# Minibinder variants against a bacterial tRNA methyltransferase

Target, a bacterial tRNA methyltransferase: MSNVKEKASGEIKIDDSVDLSGEVCPMTFVLTKMRLDELKPGQHLEVILPSGEPMRNVPISVKEEGHKILKVEKMGNMFRLIIEKS

Starting binder: SLAEGRKRRRLPNHLRFLREFAASAPEAIEMSKEKLKESKDKEKRRRLRKVIKGIKQLQKDVKRALKEQESDYADRVYDRALKLFLDFYELQQ

The two are predicted to dock like this:
Amino acid sequence: MSNVKEKASGEIKIDDSVDLSGEVCPMTFVLTKMRLDELKPGQHLEVILPSGEPMRNVPISVKEEGHKILKVEKMGNMFRLIIEKS
Amino acid sequence: SLAEGRKRRRLPNHLRFLREFAASAPEAIEMSKEKLKESKDKEKRRRLRKVIKGIKQLQKDVKRALKEQESDYADRVYDRALKLFLDFYELQQ
Repeated sequence: MSNVKEKASGEIKIDDSVDLSGEVCPMTFVLTKMRLDELKPGQHLEVILPSGEPMRNVPISVKEEGHKILKVEKMGNMFRLIIEKS
Repeated sequence: SLAEGRKRRRLPNHLRFLREFAASAPEAIEMSKEKLKESKDKEKRRRLRKVIKGIKQLQKDVKRALKEQESDYADRVYDRALKLFLDFYELQQ
């Protein structure tokens, strides 16, 4: 077997991560899309988003691009999303 | 075709982004002009002037895309607007 992390107990492998908690629309979506475009299908992007308009617009826009949102976790006044590249 | 079906499905997303582009464009131009005043690097100055010109020119195309709401044209304008805002963002760093 590869020495890459095994998926015991359902842990999601994170292939790229970006903290966008300091950004606003439309840049939150632009930067999320840029990172997703660099991934291969099935890979996972972790994104930290601020509350408000980014959390309304980014998930919708990502799904409209065909990607899946696997996890949404509230972290105080921010949100952690895990997005699977389609 | 599947590609055309995807463009139609994405039209609401494209129009949403283009409305935000239109609302943000004046400030993006002013921020780029301010950065241009600060910058002494010839290449950065050239890129800033190109971004300012690009945003101004694209505003007309965005207005047309928002009016006509045709999926092929909106997709092309959306792609151009995305690339331009990425350049803008990088140059503010």

All structures and all effects of sequence changes were predicted by computation, not measured.

1. The edit p.Ser24Asn replaced a serine on binder helix 1 that only grazed target Pro26. Taken alone, this mutant was predicted to bind less tightly than the parent sequence. It could not be placed reliably on the target, so no contacts were available to explain the loss.

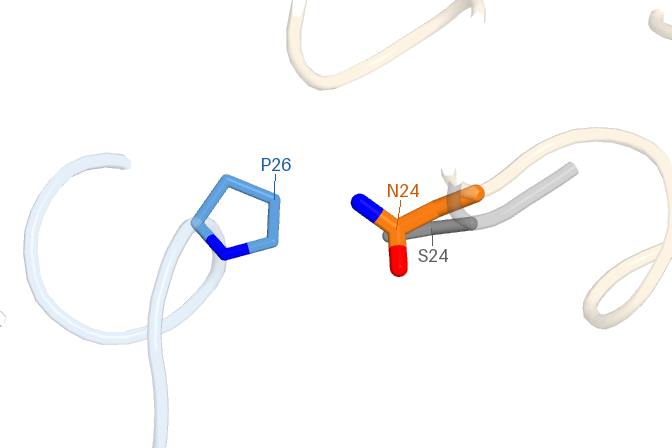
Binder edit p.Ser24Asn beside target Pro26, with the old side chain in gray, the new one in orange and the target's residues in blue. Dashes in these pictures mark polar contacts in a single prediction; the text counts only contacts that most of the models share.

2. In p.Phe17Met, the old helix 1 ring lay against target Pro26 and Val30. After this edit, the binder was expected to bind far tighter, and the mutant became the parent sequence. Met17 kept target Pro26 and traded Val30 for Phe29 and Asn57. Nearby, binder Asn13 gained packing against target Ile60, and binder Arg10 reached target Glu64, although binder Arg16 lost its salt bridge to that residue. The flexible methionine may have let the whole helix seat better than the rigid ring had.

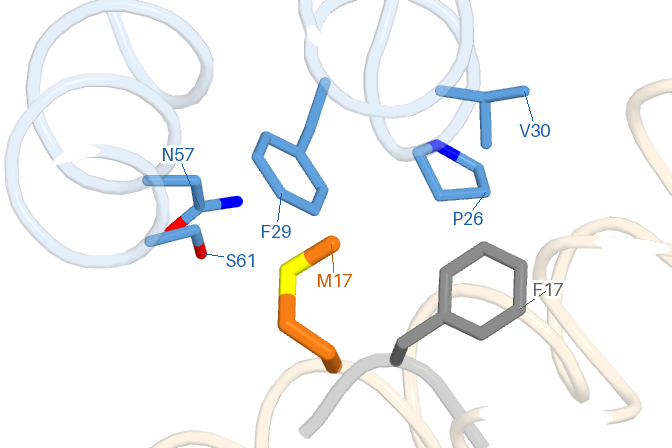
Binder edit p.Phe17Met with target Pro26, Phe29, Val30, Asn57 and Ser61.

3. The edit p.Val62Ile enlarged a helix 2 residue that had no lasting contact with the target. The computed verdict was essentially unchanged binding, and the edit was not kept. Ile62 also stayed clear of the target, which probably explained why the extra carbon mattered so little.

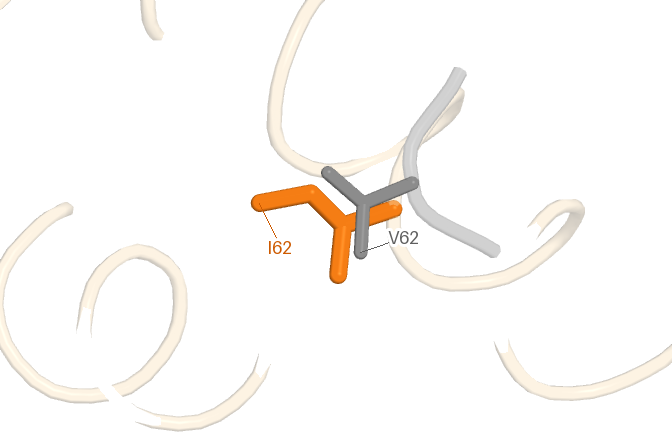
Binder edit p.Val62Ile, with no target residue near enough to draw.

4. On helix 3, p.Leu82Ser replaced a leucine that rested on target Phe29 and Lys33. On its own, this mutant was predicted to bind far less tightly than the parent sequence. Ser82 merely brushed target Phe29 and Val30. The small polar side chain probably left hydrophobic surface uncovered, and a new contact between binder Tyr78 and target Phe29 apparently could not compensate.

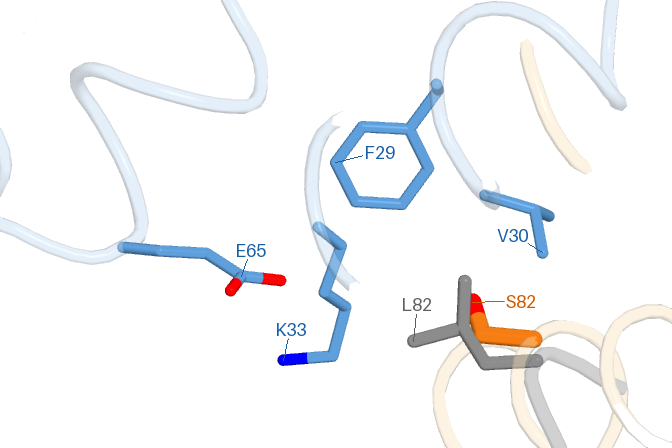
Binder edit p.Leu82Ser with target Phe29, Val30, Lys33 and Glu65.

5. The edit p.Asn13Tyr changed a helix 1 asparagine that touched target Ile60 and hydrogen-bonded to target Ser61 and Glu64. After the change, the binder was expected to bind more loosely. Tyr13 lay against target Ser61, Glu64 and Glu65 but hydrogen-bonded only to Glu65, while binder Met17 lost target Pro26 and Asn57. The bulky ring seemed to shift the helix, at a cost that a new salt bridge from binder Arg10 to target Glu65 did not repay.

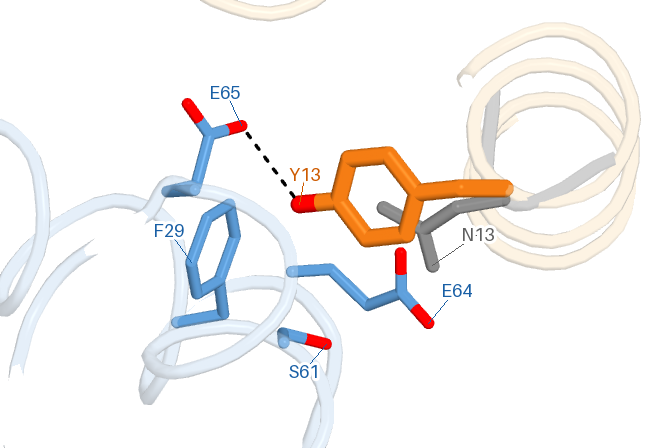
Binder edit p.Asn13Tyr, with the old binder laid onto the new pose, beside target Phe29, Ser61, Glu64 and Glu65.

6. In p.Glu20Arg, the old helix 1 glutamate touched target Cys25 and Pro26 and sat near the like charge of target Glu53. The predicted verdict was reduced binding. Arg20 kept both packing contacts and formed a salt bridge with target Glu53, but it also approached the positive target Arg56. Reversing the charge may simply have exchanged one repulsion for another.

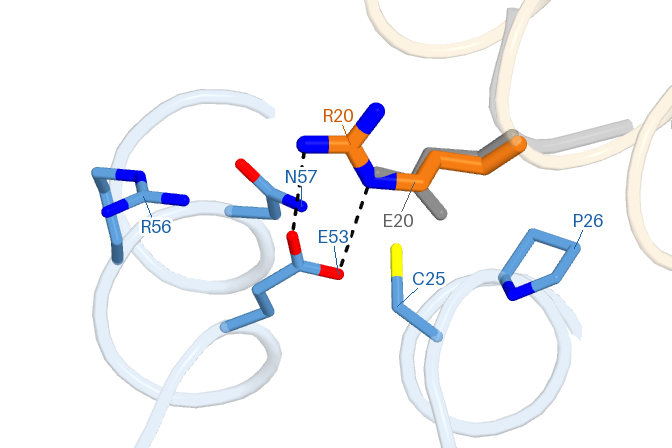
Binder edit p.Glu20Arg with target Cys25, Pro26, Glu53, Arg56 and Asn57.

7. The edit p.Phe85Met replaced a helix 3 ring that leaned on target Met27. Taken alone, the mutant was modelled as binding less tightly than the parent sequence. Met85 touched the same residue, so the contacts did not explain the difference. A flat, rigid ring may have offered the target methionine a better surface.

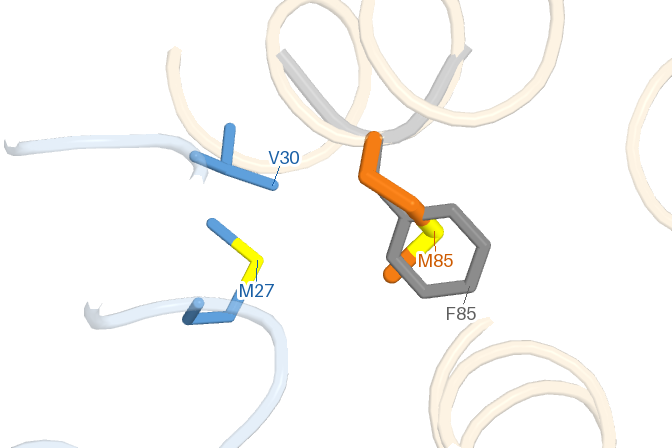
Binder edit p.Phe85Met with target Met27 and Val30.

8. On helix 1, p.Phe21Asp replaced a phenylalanine that covered target Pro26 and Val30. After this edit, the binder was predicted to bind far more loosely. No dependable arrangement of the complex emerged, so the contacts of Asp21 were unknown. A likely cause was the cost of stripping water from a charged group to place it against nonpolar side chains.

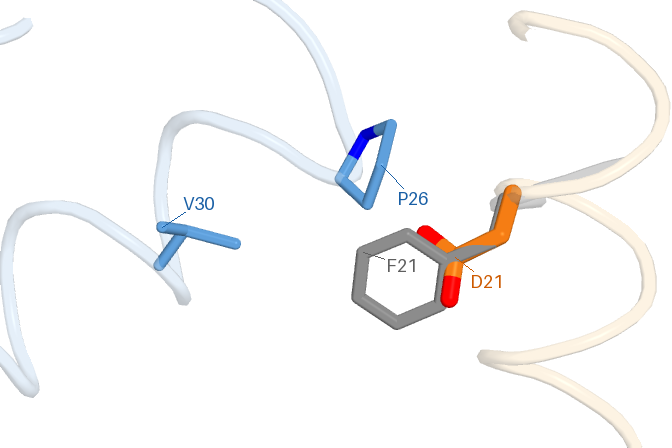
Binder edit p.Phe21Asp, with the mutant laid onto the earlier design's pose, beside target Pro26 and Val30.

9. The edit p.Asn13Ser shortened the helix 1 residue that engaged target Ile60, Ser61 and Glu64. The computed verdict was reduced binding. Ser13 still hydrogen-bonded to target Glu64 but reached neither of the other two, and binder Met17 lost target Asn57. Binder Arg16 picked up polar contacts with target Ser61 and Glu64, yet these apparently did not make up for serine's shorter reach.

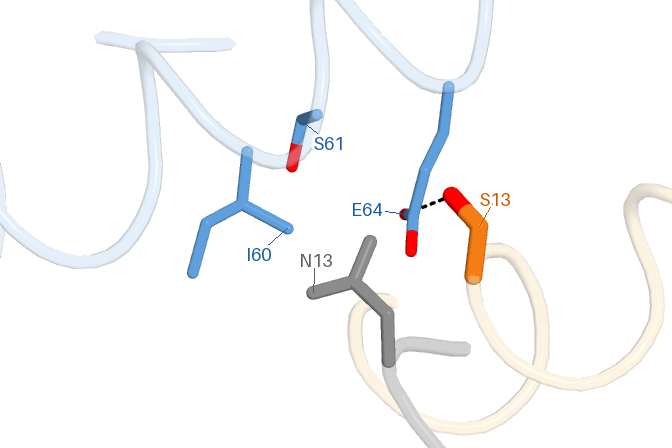
Binder edit p.Asn13Ser with target Ile60, Ser61 and Glu64.

10. In p.Met17Leu, the old helix 1 methionine spanned target Pro26, Phe29 and Asn57. By itself, this mutant was expected to bind less tightly than the parent sequence. Leu17 retained only target Phe29, and binder Asn13 lost its packing with target Ile60 and its hydrogen bond to target Glu64. Since phenylalanine had also ranked below methionine, the site seemed to need a slender, unbranched chain as well as hydrophobicity.

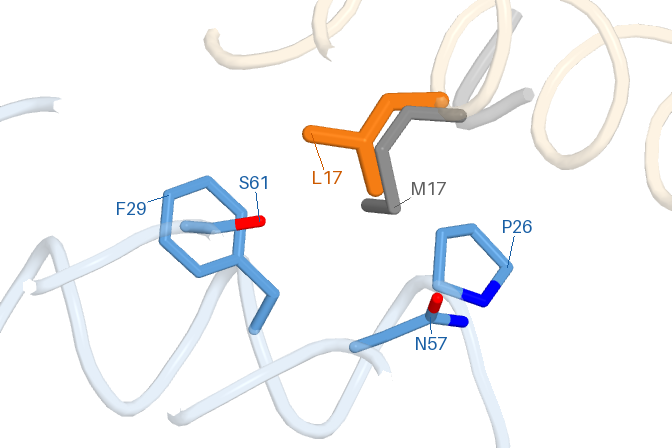
Binder edit p.Met17Leu with target Pro26, Phe29, Asn57 and Ser61.

11. The edit p.His14Asn replaced a helix 1 histidine in glancing contact with target Glu64. Afterward, the binder was predicted to bind more loosely. Asn14 made no stable contact with the target, binder Arg10 lost target Glu64, and binder Glu20 lost target Pro26. Asparagine generally favors helices less than histidine does, which may have unsettled these neighbors.

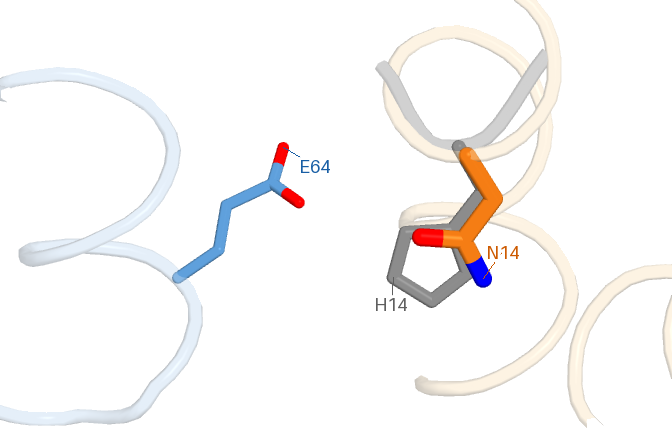
Binder edit p.His14Asn with target Glu64.

12. On helix 3, p.Glu90Leu changed a glutamate that had no persistent contact with the target. The predicted verdict was improved binding, and this mutant, now p.Phe17Met + p.Glu90Leu, became the parent sequence. Leu90 did not engage the target either, although binder His14 gained a hydrogen bond to target Glu64. Any effect was presumably indirect, perhaps through a steadier helix or the removal of a negative charge.

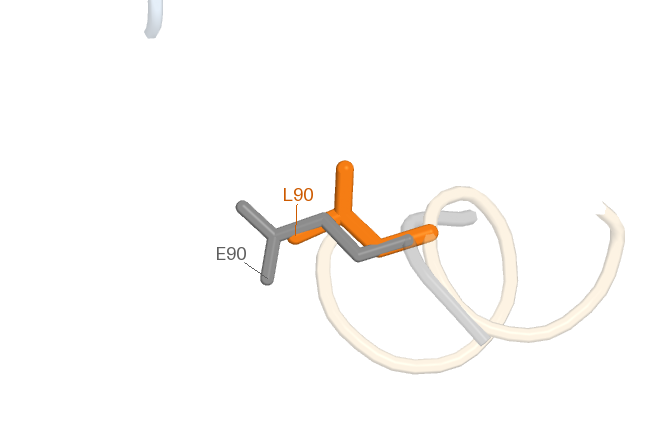
Binder edit p.Glu90Leu, with no target residue near enough to draw.

13. The edit p.Asn13Tyr was applied to the new parent sequence, in which Asn13 still touched target Ile60 and hydrogen-bonded to target Ser61 and Glu64. Taken alone, it was predicted to leave the binder far less tightly bound. Tyr13 rested on target Ser61 and Glu64 without hydrogen-bonding to either. Binder Arg16 gained a hydrogen bond to target Asn57, but binder His14 lost its bond to target Glu64. With a richer polar network to disrupt, this parent may have had more to lose than the one in mutant 5.

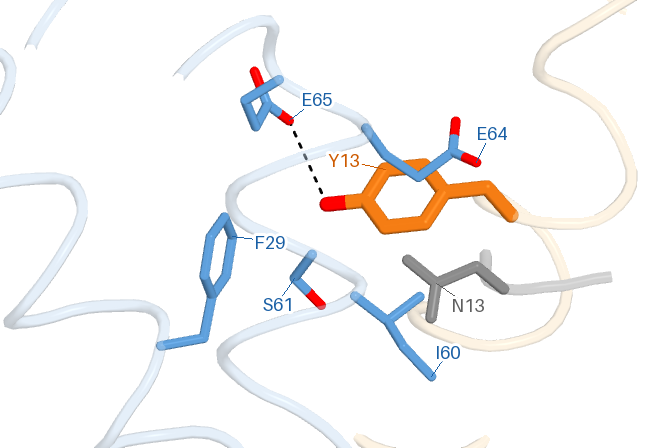
Binder edit p.Asn13Tyr with target Phe29, Ile60, Ser61, Glu64 and Glu65.

14. In p.Asn13Leu, a nonpolar side chain of similar size replaced the same asparagine at target Ile60, Ser61 and Glu64. After this edit, the binder was expected to bind much more loosely. Leu13 touched only target Glu64, to which binder His14 again lost its hydrogen bond. Together with the tyrosine and serine mutants, this suggested that the position needed both asparagine's size and its hydrogen-bonding amide.

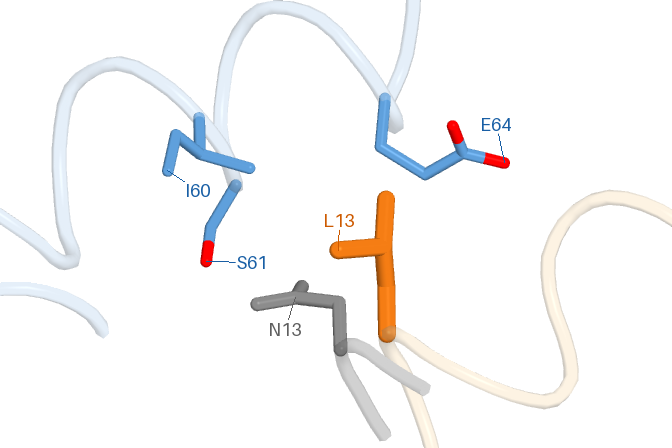
Binder edit p.Asn13Leu with target Ile60, Ser61 and Glu64.

15. The edit p.Tyr89Ile replaced a helix 3 tyrosine that lay across target Met27 and Leu31. The computed verdict was greatly reduced binding. Ile89 kept both partners and added target Val30, so the contacts did not account for the drop. Possibly the broad aromatic ring fitted this surface in a way that a short, branched chain could not.

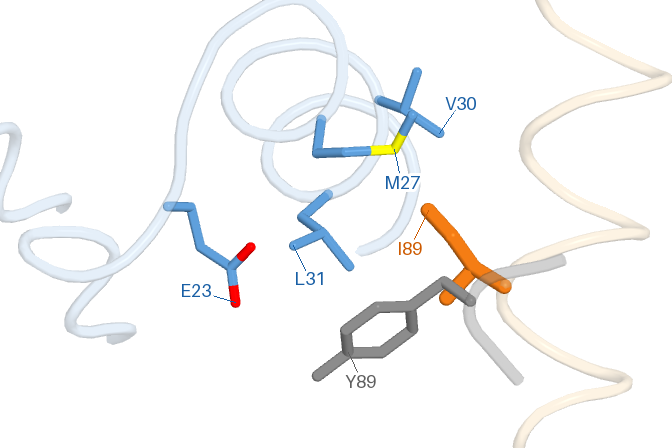
Binder edit p.Tyr89Ile with target Glu23, Met27, Val30 and Leu31.

16. On helix 1, p.Ser24Tyr replaced the serine that skimmed target Cys25 and Pro26. Taken alone, the mutant was predicted to bind more tightly than the parent sequence, and it was carried forward. Binder Tyr24 settled against target Val24, Pro26 and Met27, while packing against target Glu64 passed from binder Asn13 to His14. The large ring probably covered a nonpolar patch for which serine and asparagine were too small and polar.

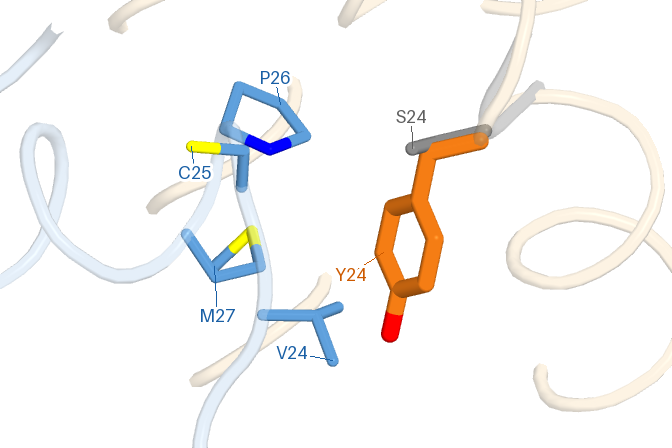
Binder edit p.Ser24Tyr with target Val24, Cys25, Pro26 and Met27.

17. The edit p.Phe88Trp enlarged a helix 3 ring in faint contact with target Met27. After it, the binder was expected to bind about as before, and the parent sequence was retained. Trp88 made fuller contact with target Met27, and binder Arg16 gained a hydrogen bond to target Asn57. More packing may have added little because binder Tyr24, Phe85 and Tyr89 already touched that methionine.

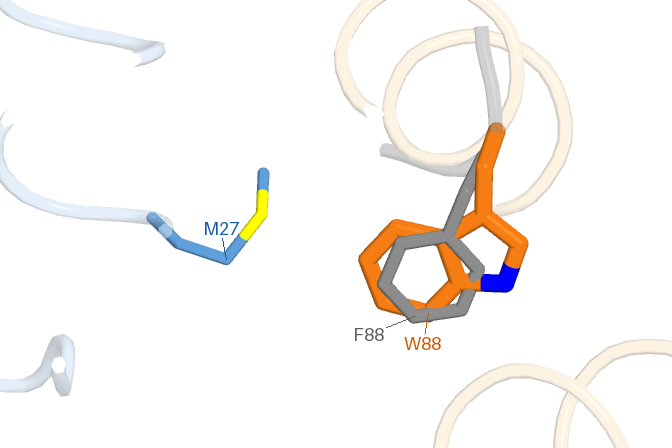
Binder edit p.Phe88Trp with target Met27.

The best design carried p.Phe17Met + p.Ser24Tyr + p.Glu90Leu. It was predicted to bind far better than the starting binder, with a confidently modelled interface.

Final binder: SLAEGRKRRRLPNHLRMLREFAAYAPEAIEMSKEKLKESKDKEKRRRLRKVIKGIKQLQKDVKRALKEQESDYADRVYDRALKLFLDFYLLQQ

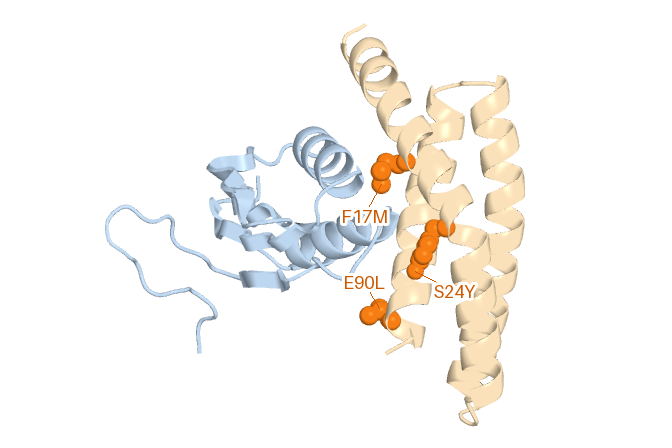
The whole final complex, with the target in pale blue, the binder in pale orange and the side chains that differ from the start as orange spheres.

Overall, the predictions favored a binder that covered the target's largely nonpolar surface from Val24 to Met34 with two helices. On binder helix 1, this meant a flexible methionine at position 17 for target Pro26, Phe29 and Asn57, with aromatic rings at positions 21 and 24 around target Pro26. On helix 3, it meant leucine at position 82 for target Phe29 and Lys33, and aromatic rings at positions 85 and 89 for target Met27. Binder Leu86 rested on target Val30 and Met34 but was never varied. At the polar patch around target Ser61 and Glu64, the predictions preferred binder Asn13 supported by His14. Off the interface, they preferred leucine to glutamate at binder position 90.

The predictions disfavored small polar or charged residues at binder positions 21 and 82, arginine at position 20 near target Arg56, and every replacement tried for Asn13. They also argued against treating hydrophobic residues as interchangeable, since positions 17, 85 and 89 each appeared to need a particular shape.